Biochemist: Which surface of the ribonuclease VapC from Actinomycetes does this nanobody cover? Both chains are numbered sequentially, without an antibody scheme.

Target: MIVDTSAVIAILFFEPEADEFFDHLASERAVMSAASYVECSVVTDRATTDRFRRPVNPSDLRAYTRRAVDRIVTDLDILISPVTREQADLARTAHRLYGAGSGSPARLNFGDCFSYALAKDTDQPLLYKGTDFDHTDVRIFRR

Starting nanobody: QVQLVESGGGLVQPGRSLRLSCAASGYTSLIFLTAWYRQAPGKQRELVASIFDDGTTNYADSVKGRFTISRDNGKNTVYLQMNSLKPEDTAVYYCNVNPSDYWGQGTQVTVSS

Folding the sequences together gives this model.
Amino acid sequence: MIVDTSAVIAILFFEPEADEFFDHLASERAVMSAASYVECSVVTDRATTDRFRRPVNPSDLRAYTRRAVDRIVTDLDILISPVTREQADLARTAHRLYGAGSGSPARLNFGDCFSYALAKDTDQPLLYKGTDFDHTDVRIFRR
Amino acid sequence: QVQLVESGGGLVQPGRSLRLSCAASGYTSLIFLTAWYRQAPGKQRELVASIFDDGTTNYADSVKGRFTISRDNGKNTVYLQMNSLKPEDTAVYYCNVNPSDYWGQGTQVTVSS
């Protein structure tokens, strides 16, 4: 299966879907776009800064963000796939059809387009949180 | 899900000590950051102390030198040792893990003559 950033973040933040996503990722081979992997760290860094309102040493925060994301990726054996030329073209198409300003109810952001592209390129179902991909033609991971 | 239970609060006189406990259960292997927060009536919740999975700690300036955060890895428990307590430390104390929206009931600390 292909895993979007939103599923990994749900696990890390102990969101209601965390147990379900963890169990799926522990039982099947998962692949994540390298772009989504970067996004995991960006989102985690921001969430820590915004949520806790603490005097945070920036080096400690960056080290935490790196360790947390990498531990999940390692423990769940998530393969990080490089973004190929073909995937970049698919991501450009996703943005045109489903991106913000496209008129689509999907309203995919920049990172979503790479999860879409990897899922389409590999013809694999996508594991994600929320409704971002509901109005796209990507196959949705289901139990 | 992770479950968090705070304990160890109470009513104490200024200058005394308390030790708070945050006991975690459930998916505890996914905990990378545990933090103590406090909320006084009419104020926003504020960070008091934190401990990362590598043992690195951080403290609010108002508690440095008086409070110590520590972890017992064998029991999935994080402690806040609070020494030299002052009336301004009066609050409900909560623990939280990672940047999560889950909050327990907290434990009341009251420092009063």
């Amino acid at each position: 299966m292909i895993v979007d950033t939103s599923a990994v973040i749900a696990i890390l933040f102990f969101e209601p879907e965390a147990d379900e996503f963890f169990d799926h990722l522990a039982s099947e081979r998962a692949v994540m776009s390298a772009a989504s992997y970067v996004e995991c760290s960006v989102v985690t860094d921001r969430a820590t800064t915004d949520r806790f309102r603490r005097p945070v040493n920036p080096s400690d925060l960056r080290a935490y963000t790196r360790r947390a994301v990498d531990r999940i990726v390692t423990d769940l054996d998530i393969l990080i796939s490089p973004v190929t030329r073909e995937q970049a073209d698919l991501a450009r198409t996703a943005h045109r059809l489903y991106g913000a300003g496209s008129g689509s109810p999907a309203r995919l952001n920049f990172g979503d387009c790479f999860s879409y592209a990897l899922a389409k390129d590999t013809d694999q179902p996508l594991l994600y949180k929320g409704t971002d991909f509901d109005h796209t033609d990507v196959r949705i991971f289901r139990r | 899900q992770v479950q968090l239970v705070e304990s160890g609060g109470g009513l104490v006189q200024p200058g005394r000590s308390l030790r708070l406990s945050c006991a975690a259960s459930g998916y505890t292997s996914l905990i990378f950051l545990t933090a103590w927060y406090r909320q006084a009536p009419g104020k926003q919740r504020e960070l008091v102390a934190s401990i990362f999975d590598d043992g690195t700690t951080n403290y609010a300036d108002s508690v440095k030198g008086r409070f110590t955060i520590s972890r017992d890895n064998g029991k999935n428990t994080v402690y806040l040792q609070m020494n030299s307590l002052k009336p301004e430390d009066t609050a409900v104390y909560y623990c939280n893990v990672n940047p999560s929206d889950y909050w327990g009931q907290g434990t009341q600390v009251t420092v009063s003559s």

Structural biologist: It covers several helices and adjoining loops. The target offers aromatic side chains at F14, F22, F52 and Y64, an acidic pair at D19 and D23, and the basic R51, R67 and R71. All structures and binding effects here are computed predictions, not laboratory measurements.

Biochemist: What does S100->M in CDR3 do?

Structural biologist: It is predicted to bind far worse than the start. Serine rests against target F14, while methionine also reaches F13. The nanobody shifts, and its Y27 leaves target D19 and D23 for D75. That rearrangement may cost more than the added contact provides.

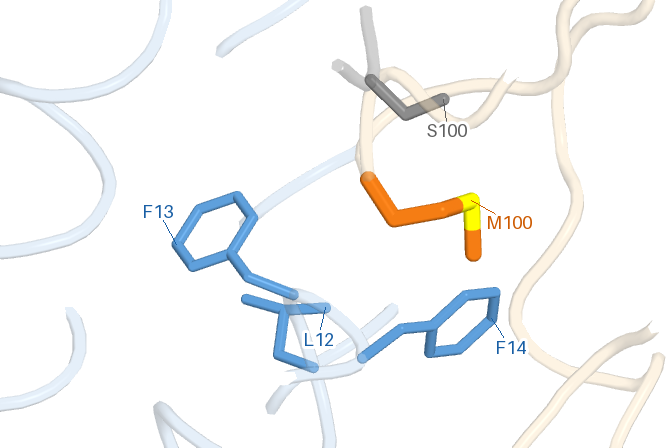
S100->M near target L12, F13 and F14, with the old binder overlaid on the new pose, the old side chain gray, the new orange and target residues blue. The close-ups each come from a single predicted structure, whose polar contacts are dashed; the text follows the consensus of the predictions, so the two can differ.

Biochemist: How about Y27->R with L33->I, both in CDR1?

Structural biologist: This variant comes out ahead in the prediction and becomes the running best. Tyrosine touches target D19 and hydrogen-bonds to D23; arginine forms salt bridges with both and still lies against F22. Isoleucine keeps leucine's contact with target Y64 and adds F52. Matching the acidic pair plausibly helps, though neither substitution is isolated.

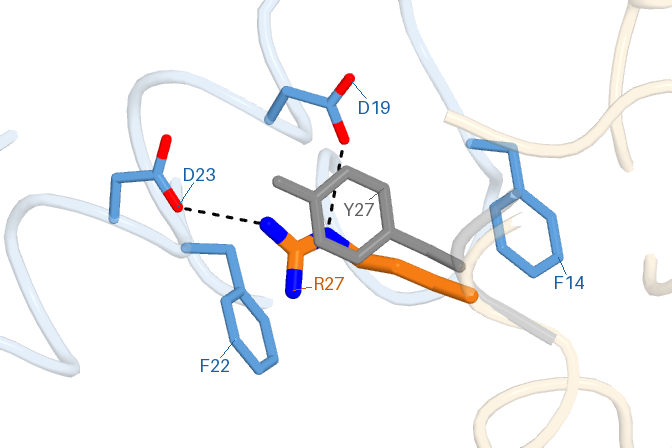
Y27->R beside target F14, D19, F22 and D23.

Biochemist: And L30->M in CDR1 with S100->L?

Structural biologist: The pair is expected to hurt badly. Residue 30 keeps target F14 and F22 but trades I72 for A18 and D19. Residue 100 gains target F13 and loses a backbone hydrogen bond to R51. The pose shifts again, which casts suspicion on a hydrophobic side chain at 100 without clearing the other substitution.

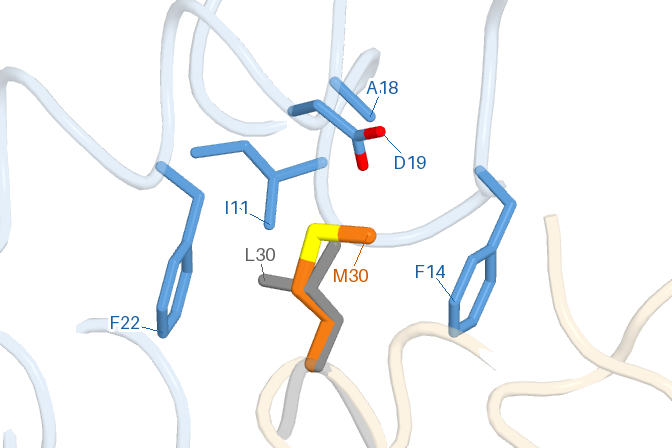
L30->M near target F14, A18, D19 and F22, with the old binder overlaid on the new pose.

Biochemist: What happens with P99->G in CDR3?

Structural biologist: It outperforms the running best in silico and is carried forward. Proline touches target F13, A47, T48, R51 and F52. Glycine gives up that packing for a backbone hydrogen bond to R51, while the binder's framework Y37 gains one to R51's backbone. Removing the ring may let the loop settle into a better geometry for these bonds.

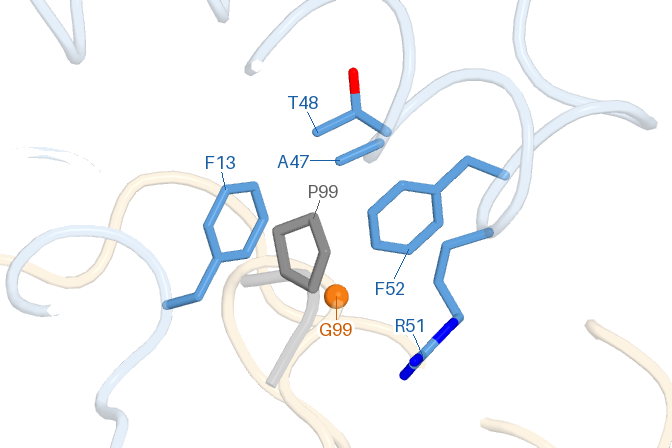
P99->G among target F13, A47, T48, R51 and F52.

Biochemist: What about I31->L in CDR1 with S100->G?

Structural biologist: That variant comes out behind in the prediction. Residue 31 still touches target F14, and the backbone at 100 still bonds to target R51, so the contacts don't explain the drop.

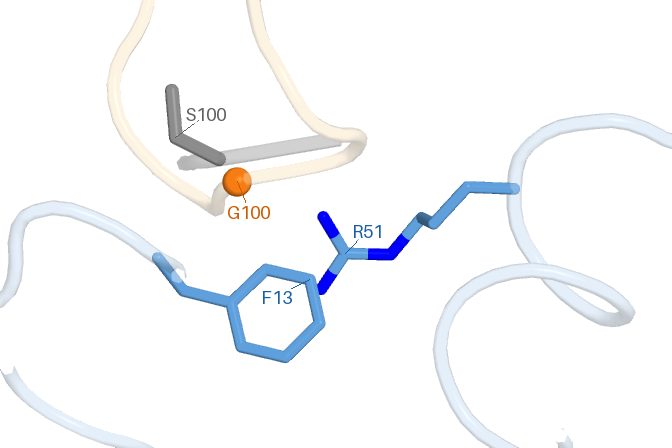
S100->G beside target F13 and R51.

Biochemist: How does G99->Q fare?

Structural biologist: It is predicted to bind worse, so glycine stays. Glutamine keeps the backbone bond to target R51 and adds packing against F13, T48, R51 and F52. More contact need not be favorable: a side chain here may crowd the loop.

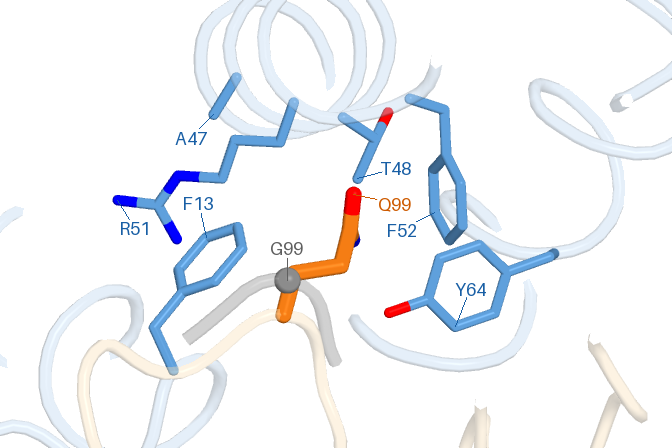
G99->Q among target F13, T48, R51 and F52.

Biochemist: And N58->I with Y59->L in CDR2?

Structural biologist: The prediction is about level, and the running best stands. Isoleucine keeps asparagine's contacts with target P55 and V56 but loses its hydrogen bond to the N57 backbone, perhaps an even trade for a more hydrophobic contact. Either residue at 59 only grazes target P55.

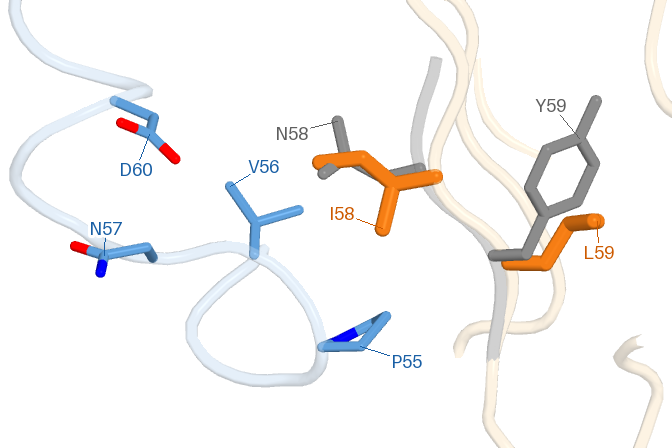
N58->I and Y59->L near target P55, V56, N57 and D60.

Biochemist: What does N98->K in CDR3 do?

Structural biologist: It underperforms by a wide margin in silico. Asparagine hydrogen-bonds to the backbone of target L12 and lies against F14; lysine loses both and meets target F52 instead. The binder's Y37 also loses its bond to target R51. The short amide seems to anchor the loop in a way the long, charged chain cannot.

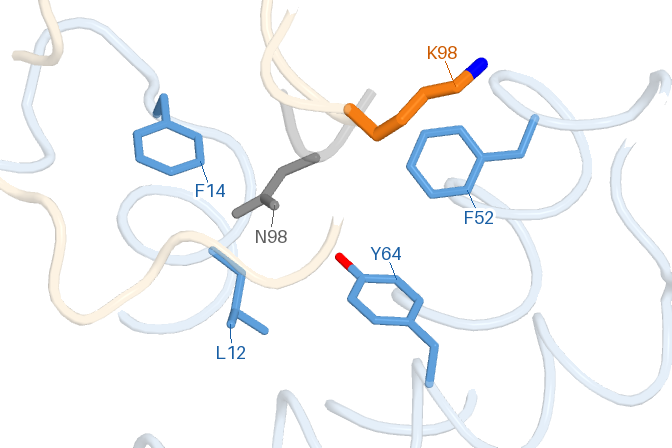
N98->K with target L12, F14, F52 and Y64.

Biochemist: How about I31->Y with S100->N?

Structural biologist: Together they are expected to hurt. Tyrosine touches target F14 as isoleucine does, while residue 100 exchanges its backbone bond to target R51 for contact with F13. The lost bond may matter, but the bulkier ring could also contribute.

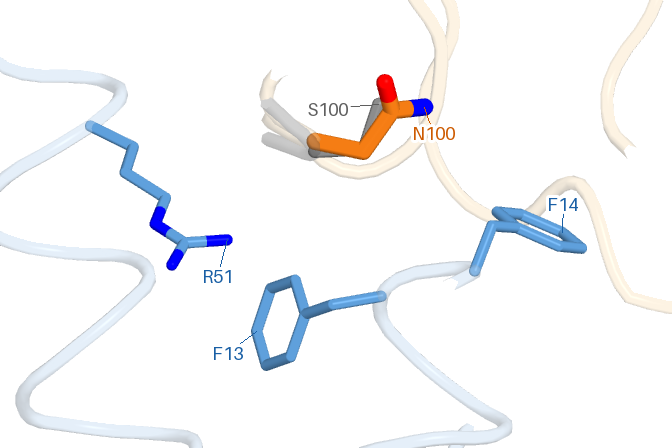
S100->N beside target F13, F14 and R51.

Biochemist: And the binder's F52->W in CDR2, with G99->F?

Structural biologist: This variant falls far behind in the prediction. Tryptophan keeps target L61 and Y64 but trades V56 and D60 for target F52. Phenylalanine at 99 adds packing around target T48 and R51, while the binder's Y37 and S100 lose their bonds to R51. Crowding at 99 would fit, though the tryptophan's share is unknown.

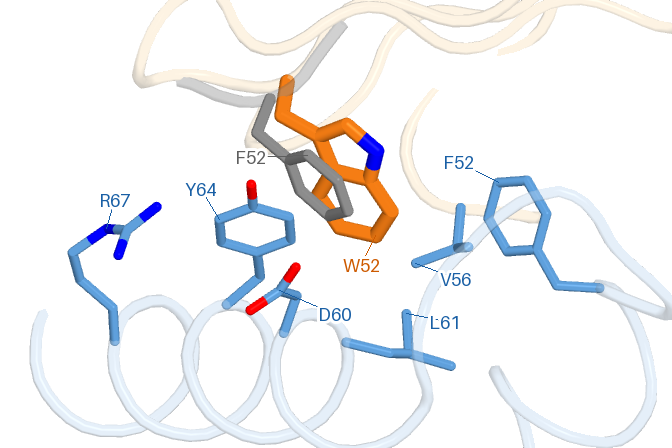
Binder F52->W among target F52, V56, D60, L61 and Y64.

Biochemist: What of S50->K in CDR2 with D101->Q in CDR3?

Structural biologist: Predicted binding is worse. Serine only brushes target V56, whereas lysine lies against V56 and target F52 and bonds to the latter's backbone. However, neutral glutamine loses aspartate's salt bridge to target R51, and the binder's S100 loses its bond there too. Those losses may outweigh the gains.

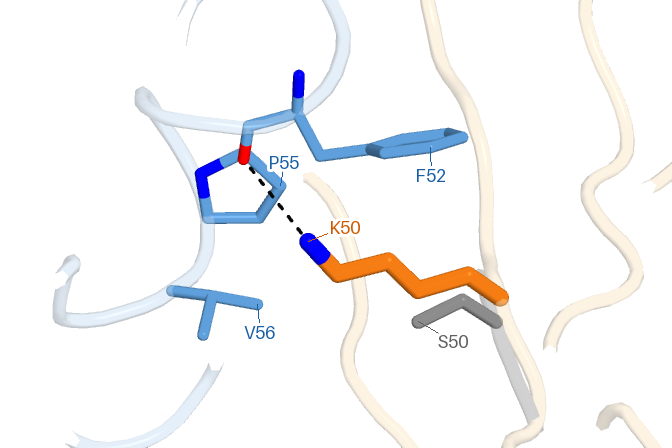
S50->K near target F52, P55 and V56.

Biochemist: How do L30->F in CDR1 and T56->Q in CDR2 fare?

Structural biologist: They are predicted to bind better, and both join the running best. Leucine touches target F14 and F22; phenylalanine leaves F14 and spans I11, F22, R71, I72 and D75. Threonine hardly reaches target D60, while glutamine hydrogen-bonds to Y64. Filling the space between helices, adding that bond, or both may offset a lost salt bridge between binder D53 and target R71.

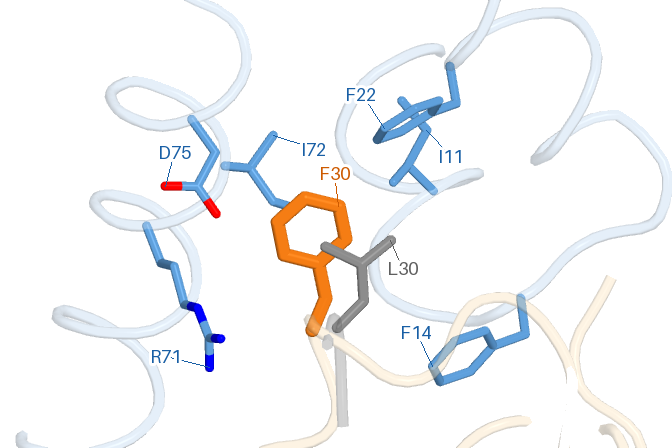
L30->F among target I11, F22, R71, I72 and D75.

Biochemist: What about R27->K with G99->T?

Structural biologist: The pair underperforms in silico. Lysine keeps the salt bridge to target D23 but merely touches D19, suggesting that arginine's broader charged group spans the acids better. Threonine adds contacts with target T48, R51 and F52, while the binder's Y37 loses its bond to R51. Either substitution could be responsible.

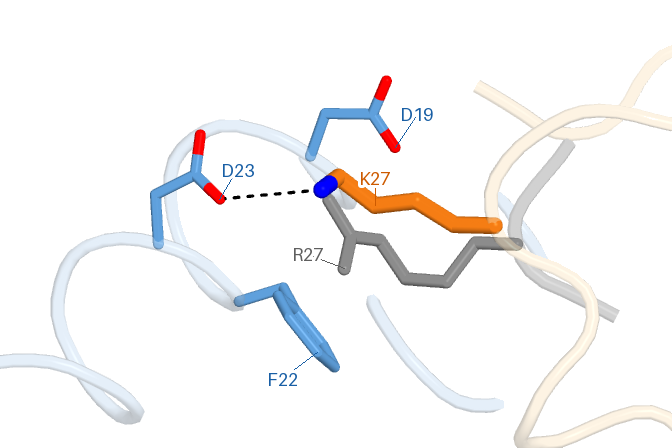
R27->K beside target D19, F22 and D23.

Biochemist: And R27->Q with F32->L, both in CDR1?

Structural biologist: That combination is expected to hurt. Glutamine stays against target F22 but forms neither salt bridge. Phenylalanine at 32 touches target L12, Y64, T65 and A68, whereas leucine meets only R67 and A68. Lost charge pairing and lost aromatic packing are both plausible causes.

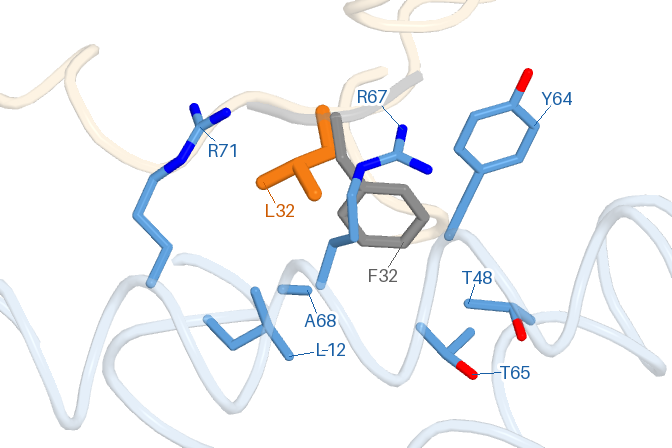
F32->L among target L12, Y64, T65, R67 and A68.

Biochemist: What happens with N58->K and G99->P?

Structural biologist: They come out behind in the prediction. Residue 58 leaves target P55 and V56 for a salt bridge with D60. Proline keeps the backbone bond to target R51 and touches R51 and F52, but the binder's Y37 loses its hydrogen bond. This fits a preference for glycine, although the lysine may contribute.

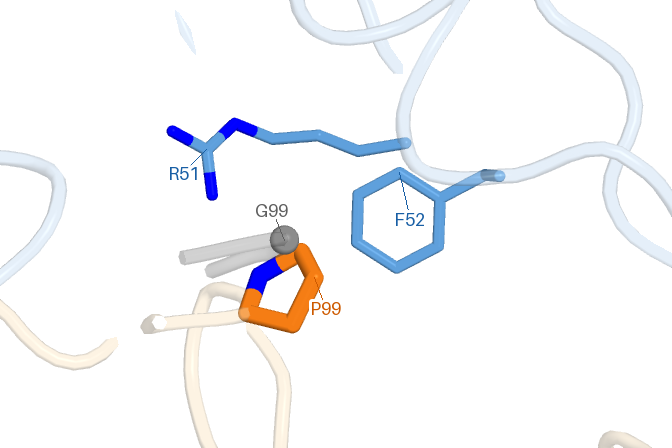
G99->P beside target R51 and F52.

Biochemist: How about F30->Q with N58->M?

Structural biologist: The variant is predicted to bind worse. Glutamine keeps target I11 and I72 and gains F14, but loses F22, R71 and D75. Methionine retains target V56 without P55. A polar amide probably suits the largely hydrophobic site at 30 less than a ring does, though the two effects aren't separated.

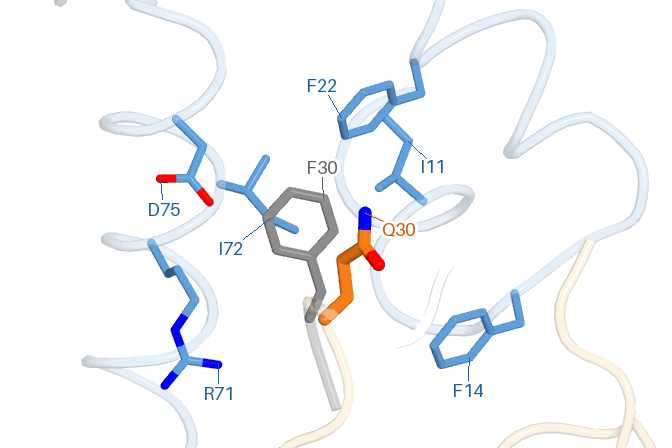
F30->Q among target I11, F14, F22 and I72.

Biochemist: And S100->R?

Structural biologist: It roughly ties in silico and is not kept. Arginine preserves serine's contact with target F13 and backbone bond to R51, and adds F14. Size alone therefore seems unlikely to explain methionine's result here.

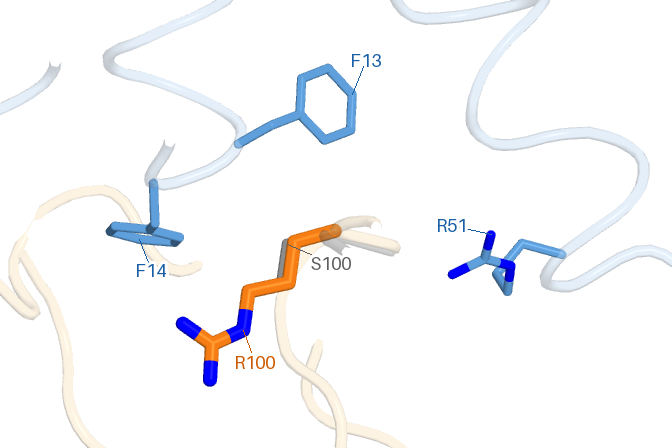
S100->R beside target F13, F14 and R51.

Biochemist: Which design is best overall?

Structural biologist: The one carrying Y27->R, L30->F, L33->I, T56->Q and P99->G. It is predicted to bind far better than the start, with a confidently modelled interface.

Final nanobody: QVQLVESGGGLVQPGRSLRLSCAASGRTSFIFITAWYRQAPGKQRELVASIFDDGQTNYADSVKGRFTISRDNGKNTVYLQMNSLKPEDTAVYYCNVNGSDYWGQGTQVTVSS

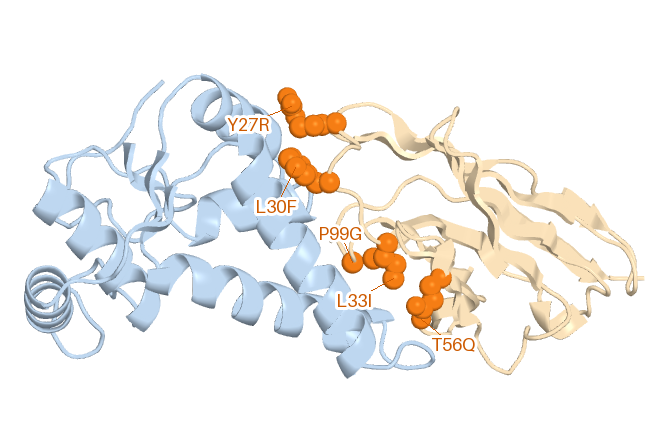
The final complex, with the target pale blue, the binder pale orange and side chains that differ from the start as orange spheres.

Biochemist: So what does this target want from a binder?

Structural biologist: In CDR1, the predictions favor arginine at 27 across target D19 and D23, and phenylalanines at 30 and 32 against the helices. The favored design also sets I33 against target F52, and its own F52 and Q56 against target Y64. All of these preferences come from paired substitutions, so individual credit is uncertain.

The clearest evidence is in CDR3, where the predictions favor asparagine at 98 for the target's L12 backbone and glycine at 99 beside target R51. Serine or arginine at 100, aspartate at 101 and framework Y37 complete the polar network around R51. The predictions argue against lysine at 98, added bulk at 99, methionine and possibly leucine at 100, and extra packing that costs the bonds to target R51.